# Side-chain replacements in an antibody Fv modelled against archaeal Rpo11

The target is subunit Rpo11 of archaeal DNA-directed RNA polymerase: MELNIIKEEKDMLQVELVGETHTLANILKEELYEDPKVKGAAYVKEDSLTSNPRIVIRTSGKKPMTALKDAAKRIQKQTDDFVSKFERAN

The starting antibody Fv has these sequences: VH: EVQLVESGGGLVQPGGSLRLSCAASGFSISVSAIHWVRQAPGKGLEWVASINGLLDKISYADSVKGRFTISADTSKNTAYLQMNSLRAEDTAVYYCARLRIPLFFPGSGFSFDYWGQGTLVTVSS VL: DIQMTQSPSSLSASVGDRVTITCRASQSISNYLAWYQQKPGSAPSLLIYSASSLQSGVPSRFSGSRSGTDFTLTISSLQPEDFATYYCQQGNRYYPATFGQGTKVEIK

The site combines the target's N-terminal residues M1, E2, L3 and I5 with helical surface that includes L24 and the stretch from M65 to F82. All three VH CDRs and CDR-L3 contact it. Numbering is sequential along each chain, with antibody residues labelled VH or VL and unlabelled residues belonging to the target.

All structures and outcomes here are computed predictions, and none has been checked by experiment. Each trial is compared with the parent sequence, the best design up to that point.

## 1. VH L55H + VH R100L

This pair is predicted to be severely damaging. In the parent, VH L55 in CDR-H2 packs against A72, K73 and Q76, while VH R100 in CDR-H3 only grazes M1 and E2. The variant has no reliable binding pose. Polar histidine may fit the leucine's site poorly, but the two effects cannot be separated.

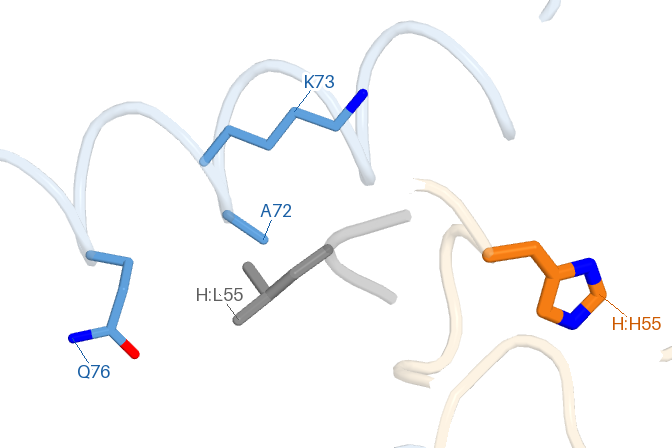
VH L55H beside A72, K73 and Q76, with the variant overlaid on the parent's pose (old side chain gray, new orange, target blue). The close-ups each come from a single predicted structure, whose polar contacts are dashed; the text follows the consensus of the predictions, so the two can differ.

## 2. VH V31T + VL Y94W

These replacements are predicted to be tolerated, and the parent is retained. In CDR-H1, VH T31 keeps valine's packing on L3 and M65, loses I5 and hydrogen-bonds to the L3 backbone. In CDR-L3, VL W94 still packs on D80 but lacks tyrosine's hydrogen bond to it. Gains and losses may roughly cancel.

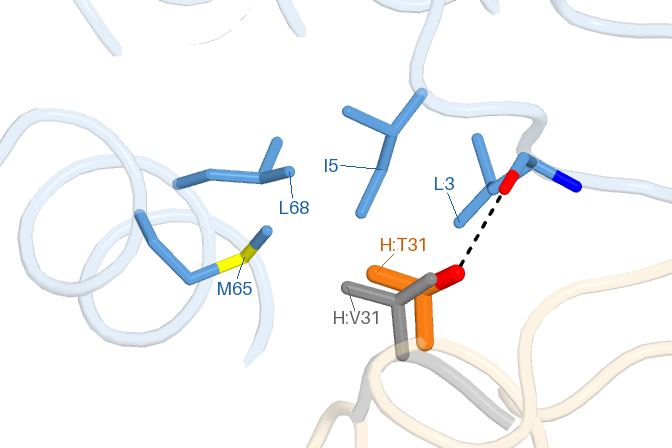
VH V31T with L3, I5, M65 and L68.

## 3. VH L54F + VL Y94D

A large reduction in affinity is expected, and the complex cannot be modelled with confidence. Phenylalanine may crowd the space where VH L54 packs on L3 and A72. Aspartate at VL 94 removes a ring from D80 and could repel that residue. Either replacement could be responsible.

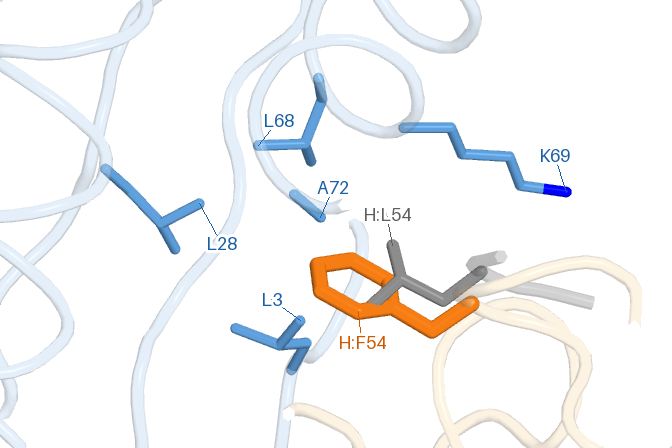
VH L54F with L3, L28, L68, K69 and A72.

## 4. VH L55Q + VH R98S

The combination is predicted to be highly damaging, with no dependable pose. Glutamine puts a polar group where VH L55 packs on A72, K73 and Q76, and serine cannot reproduce the salt bridge from VH R98 in CDR-H3 to E2. Both losses are plausible causes.

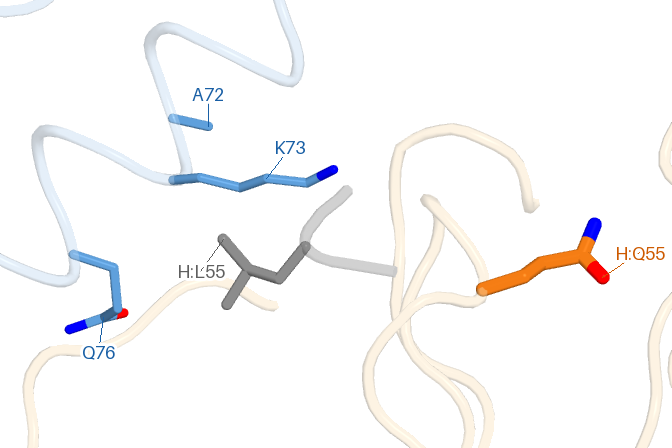
VH L55Q near A72, K73 and Q76, with the variant superimposed on the parent's pose.

## 5. VH F105E + VL R93L

Together these are expected to reduce affinity sharply. The parent's VH F105 in CDR-H3 packs on L24, and VL R93 packs on Q76 and D80 and forms a salt bridge with D80. The variant's pose is uncertain, but a charge next to L24 and the loss of an ion pair could each be costly.

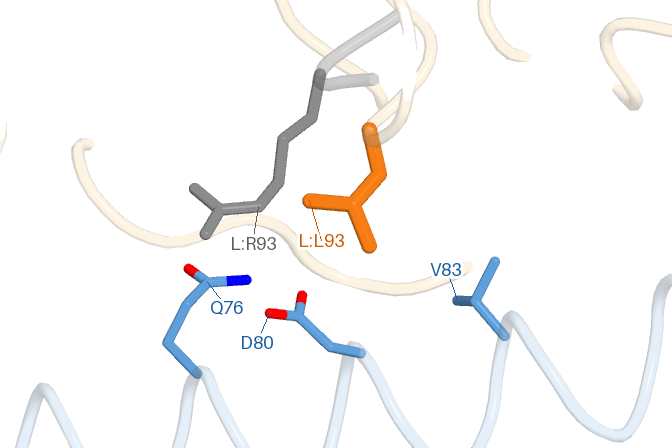
VL R93L with Q76, D80 and V83.

## 6. VH V31A

This replacement is predicted to be damaging. Alanine retains L3 but no longer reaches I5 or M65, and the backbone hydrogen bond from neighbouring VH S30 to K69 disappears. Since threonine is accepted in trial 2, this hydrophobic patch appears to need a side chain of about valine's size.

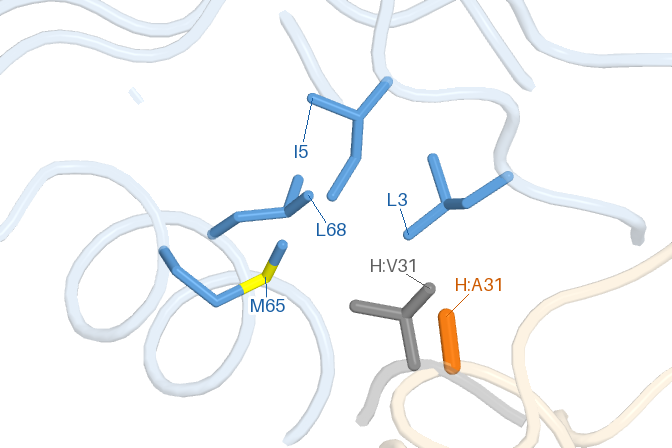
VH V31A with L3, I5, M65 and L68.

## 7. VH D56E

VH D56E is expected to enhance affinity and enters the parent sequence. This CDR-H2 aspartate forms salt bridges with K69 and K73 and packs on K73. Glutamate preserves these contacts and also packs on K69, probably because its extra methylene lies along the lysine while the charge stays within reach.

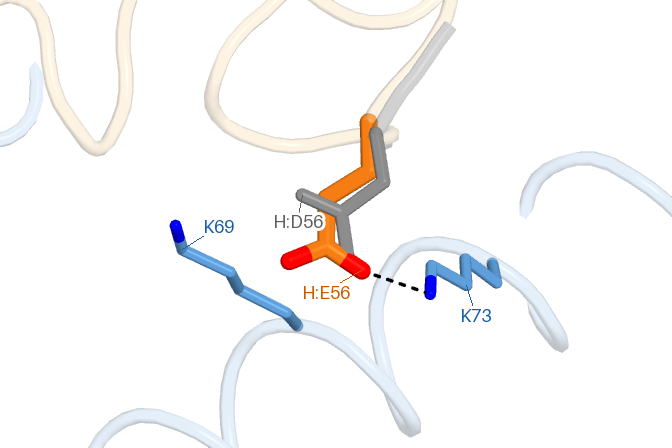
VH D56E with K69 and K73.

## 8. VH R100A

The replacement is predicted to be tolerated, though without a gain, so the parent stands. Arginine and alanine alike only brush M1, which suggests that this side chain contributes little to the interface.

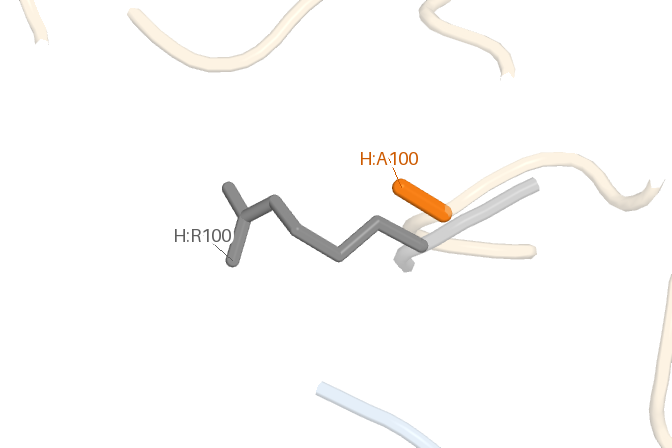
VH R100A, with no target residue close enough to be drawn.

## 9. VH I101T + VL Y94F

This pair is predicted to be advantageous, and both replacements are carried forward. VH T101 in CDR-H3 packs on M1 as isoleucine does. VL F94 keeps the packing on D80 but gives up the hydrogen bond, which therefore seems dispensable.

Elsewhere, VH L103 gains packing on M1 and VH F104 on Q76, while VH E56 loses its salt bridge to K69 and VH D113 approaches the like-charged E2. Closer CDR-H3 packing may outweigh these costs, but neither replacement can be credited alone.

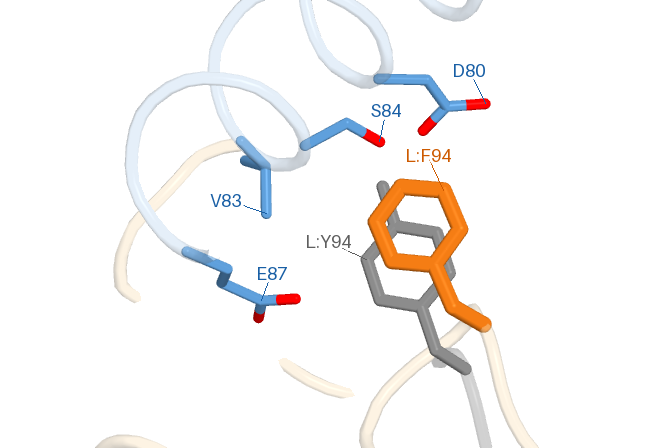
VL Y94F with D80, V83, S84 and E87.

## 10. VH P102V

Little change in affinity is expected, and the parent is kept. This CDR-H3 proline makes only marginal contact with M1 and E2. Valine, which unlike proline has a backbone NH, forms a backbone-to-backbone hydrogen bond with M1 and packs on L3. VL R93 meanwhile loses packing on Q76 and D80, possibly offsetting the gain.

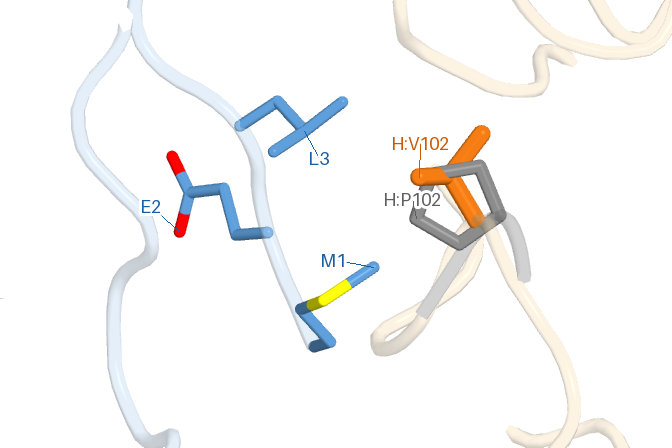
VH P102V with M1, E2 and L3.

## 11. VH L55F + VL F94N

The prediction for this pair is strongly damaging. VH F55 keeps leucine's contacts with A72, K73 and Q76, whereas VL N94 loses phenylalanine's packing on D80 and makes no lasting contact. VH L103 also leaves Q76, and VH F105 leaves I75. The missing VL ring is a likely contributor, although the bulkier VH 55 could also disturb the fit.

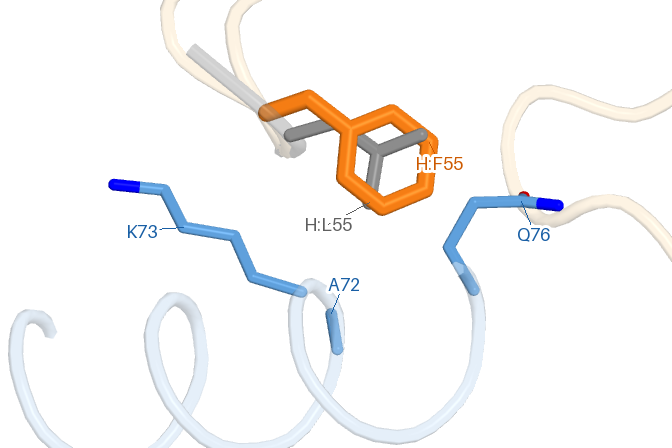
VH L55F with A72, K73 and Q76.

## 12. VH R100H + VH L103T

These replacements are expected to reduce affinity greatly. VH L103 packs on M1, A72, I75 and Q76, but the smaller, polar threonine merely grazes M1 and E20, and VH F104 loses its backbone hydrogen bond to Q76. VH H100 loses arginine's slight contact with E2. Because VH R100A is tolerated, VH L103T is the likelier cause, though it is not tested alone.

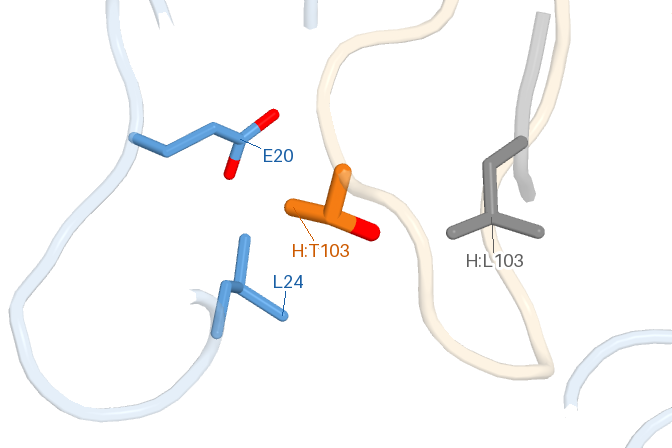
VH L103T near E20 and L24, with the parent overlaid on the variant's pose.

## 13. VH L103Y

Tyrosine here is predicted to be damaging. It keeps the contact with M1 but loses A72, I75 and Q76, and VL R93 stops packing on D80. Taken with trial 12, this suggests that leucine's branched, nonpolar shape fits the helix better than either a short polar group or a long aromatic one.

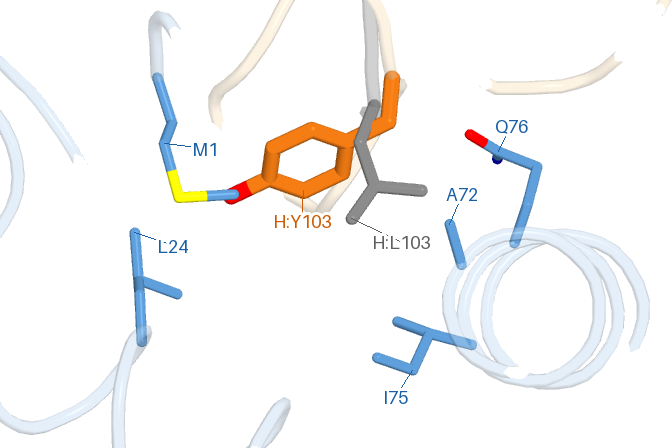
VH L103Y with M1, L24, A72, I75 and Q76.

## 14. VH L54M

Affinity is expected to fall with VH L54M. Methionine retains leucine's packing on L3 and A72 and adds K69, so the contacts do not explain the result. Its greater flexibility may carry a cost.

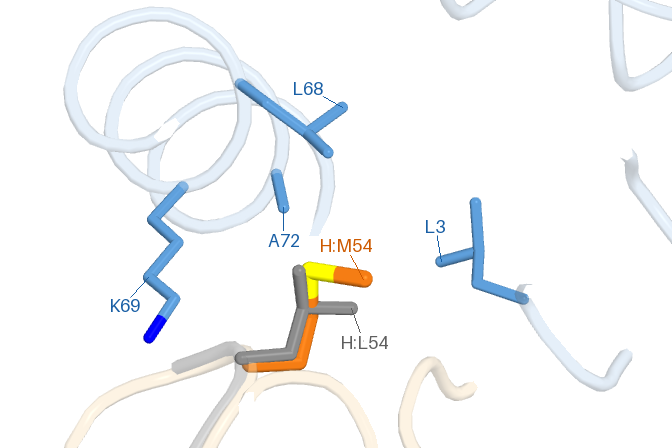
VH L54M with L3, L68, K69 and A72.

## 15. VH F104L

This replacement is predicted to be advantageous and joins the parent sequence. Leucine gives up phenylalanine's packing on Q76, but its backbone now hydrogen-bonds to T79 as well as Q76. VH L103 gains a backbone hydrogen bond with M1, and VH F105 gains packing on M1 and I27. The smaller side chain may let CDR-H3 settle more closely on the target.

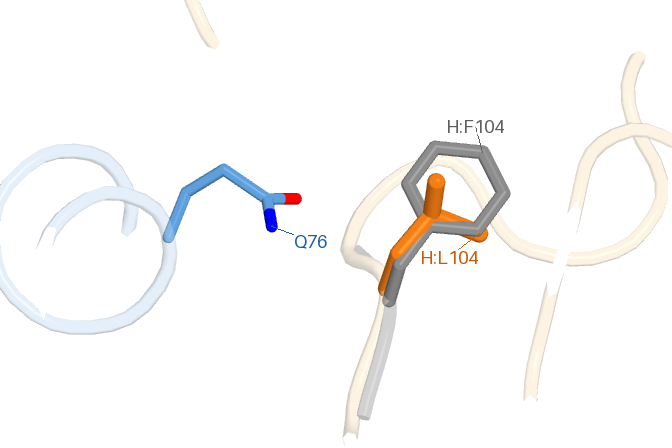
VH F104L with Q76.

## 16. VH F105H

Histidine at this position is expected to reduce affinity. Phenylalanine packs among M1, L24, I27 and I75, whereas histidine reaches only L24. VH L103 also loses A72, and VH L104 loses its hydrogen bond to T79. This hydrophobic cluster probably disfavors the smaller, polar ring.

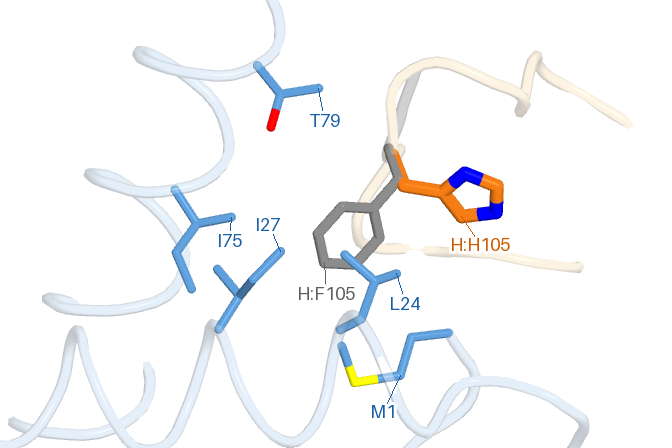
VH F105H with M1, L24, I27, I75 and T79.

## 17. VH P106M

VH P106M is predicted to be tolerated and is not carried forward. Methionine keeps this CDR-H3 proline's packing on F82 and V83 but not on T79. The backbone hydrogen bonds from VH L103 to M1 and from VH L104 to T79 also disappear. The contacts do not show what compensates for these losses.

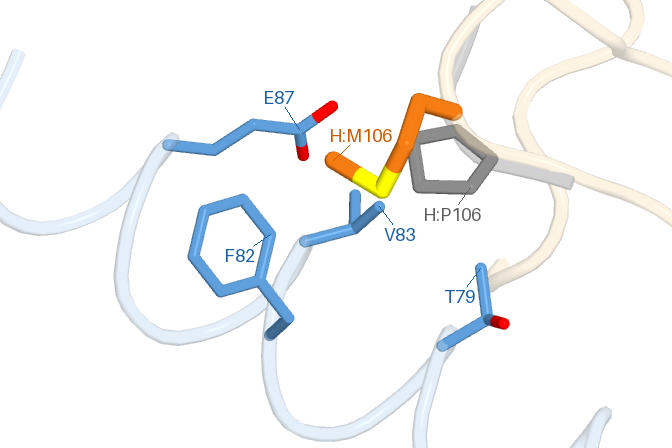
VH P106M with T79, F82, V83 and E87.

## The resulting design

The best design comes from trial 15 and carries VH D56E + VH I101T + VH F104L + VL Y94F. It is predicted to be far better than the starting Fv, and its interface is modelled with confidence.

Its sequences are: VH: EVQLVESGGGLVQPGGSLRLSCAASGFSISVSAIHWVRQAPGKGLEWVASINGLLEKISYADSVKGRFTISADTSKNTAYLQMNSLRAEDTAVYYCARLRTPLLFPGSGFSFDYWGQGTLVTVSS VL: DIQMTQSPSSLSASVGDRVTITCRASQSISNYLAWYQQKPGSAPSLLIYSASSLQSGVPSRFSGSRSGTDFTLTISSLQPEDFATYYCQQGNRFYPATFGQGTKVEIK

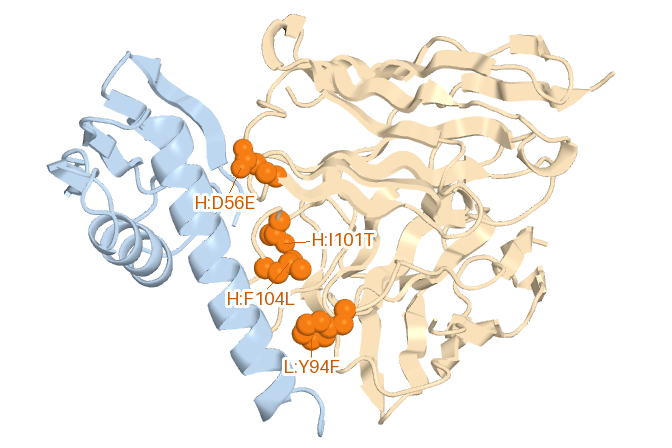
The final complex, with the target pale blue, the Fv pale orange and the side chains that differ from the start as orange spheres.

## What the predictions favor against Rpo11

The predictions favor a hydrophobic CDR-H3 tip, with leucine at VH 103 against M1, A72, I75 and Q76, and phenylalanine at VH 105 among M1, L24, I27 and I75. Between them, leucine is preferred to phenylalanine at VH 104, where the contacts run through the backbone. VH 31 suits a valine-sized residue against L3, I5 and M65, and VH 54 favors leucine over methionine.

Acidic and basic partners border this core. Glutamate is preferred to aspartate at VH 56, beside K69 and K73. The arginines at VH 98 and VL 93 pair with E2 and D80, VH L55 lies on the helix, and VL 94 appears to need an aromatic ring but no hydroxyl. Support for these last four positions comes only from paired replacements.

VH 100, 102 and 106 each accept a replacement with little predicted change. The predictions argue against truncating VH 31, placing polar residues at VH 103 or 105, and taking added contacts alone as evidence of a better design.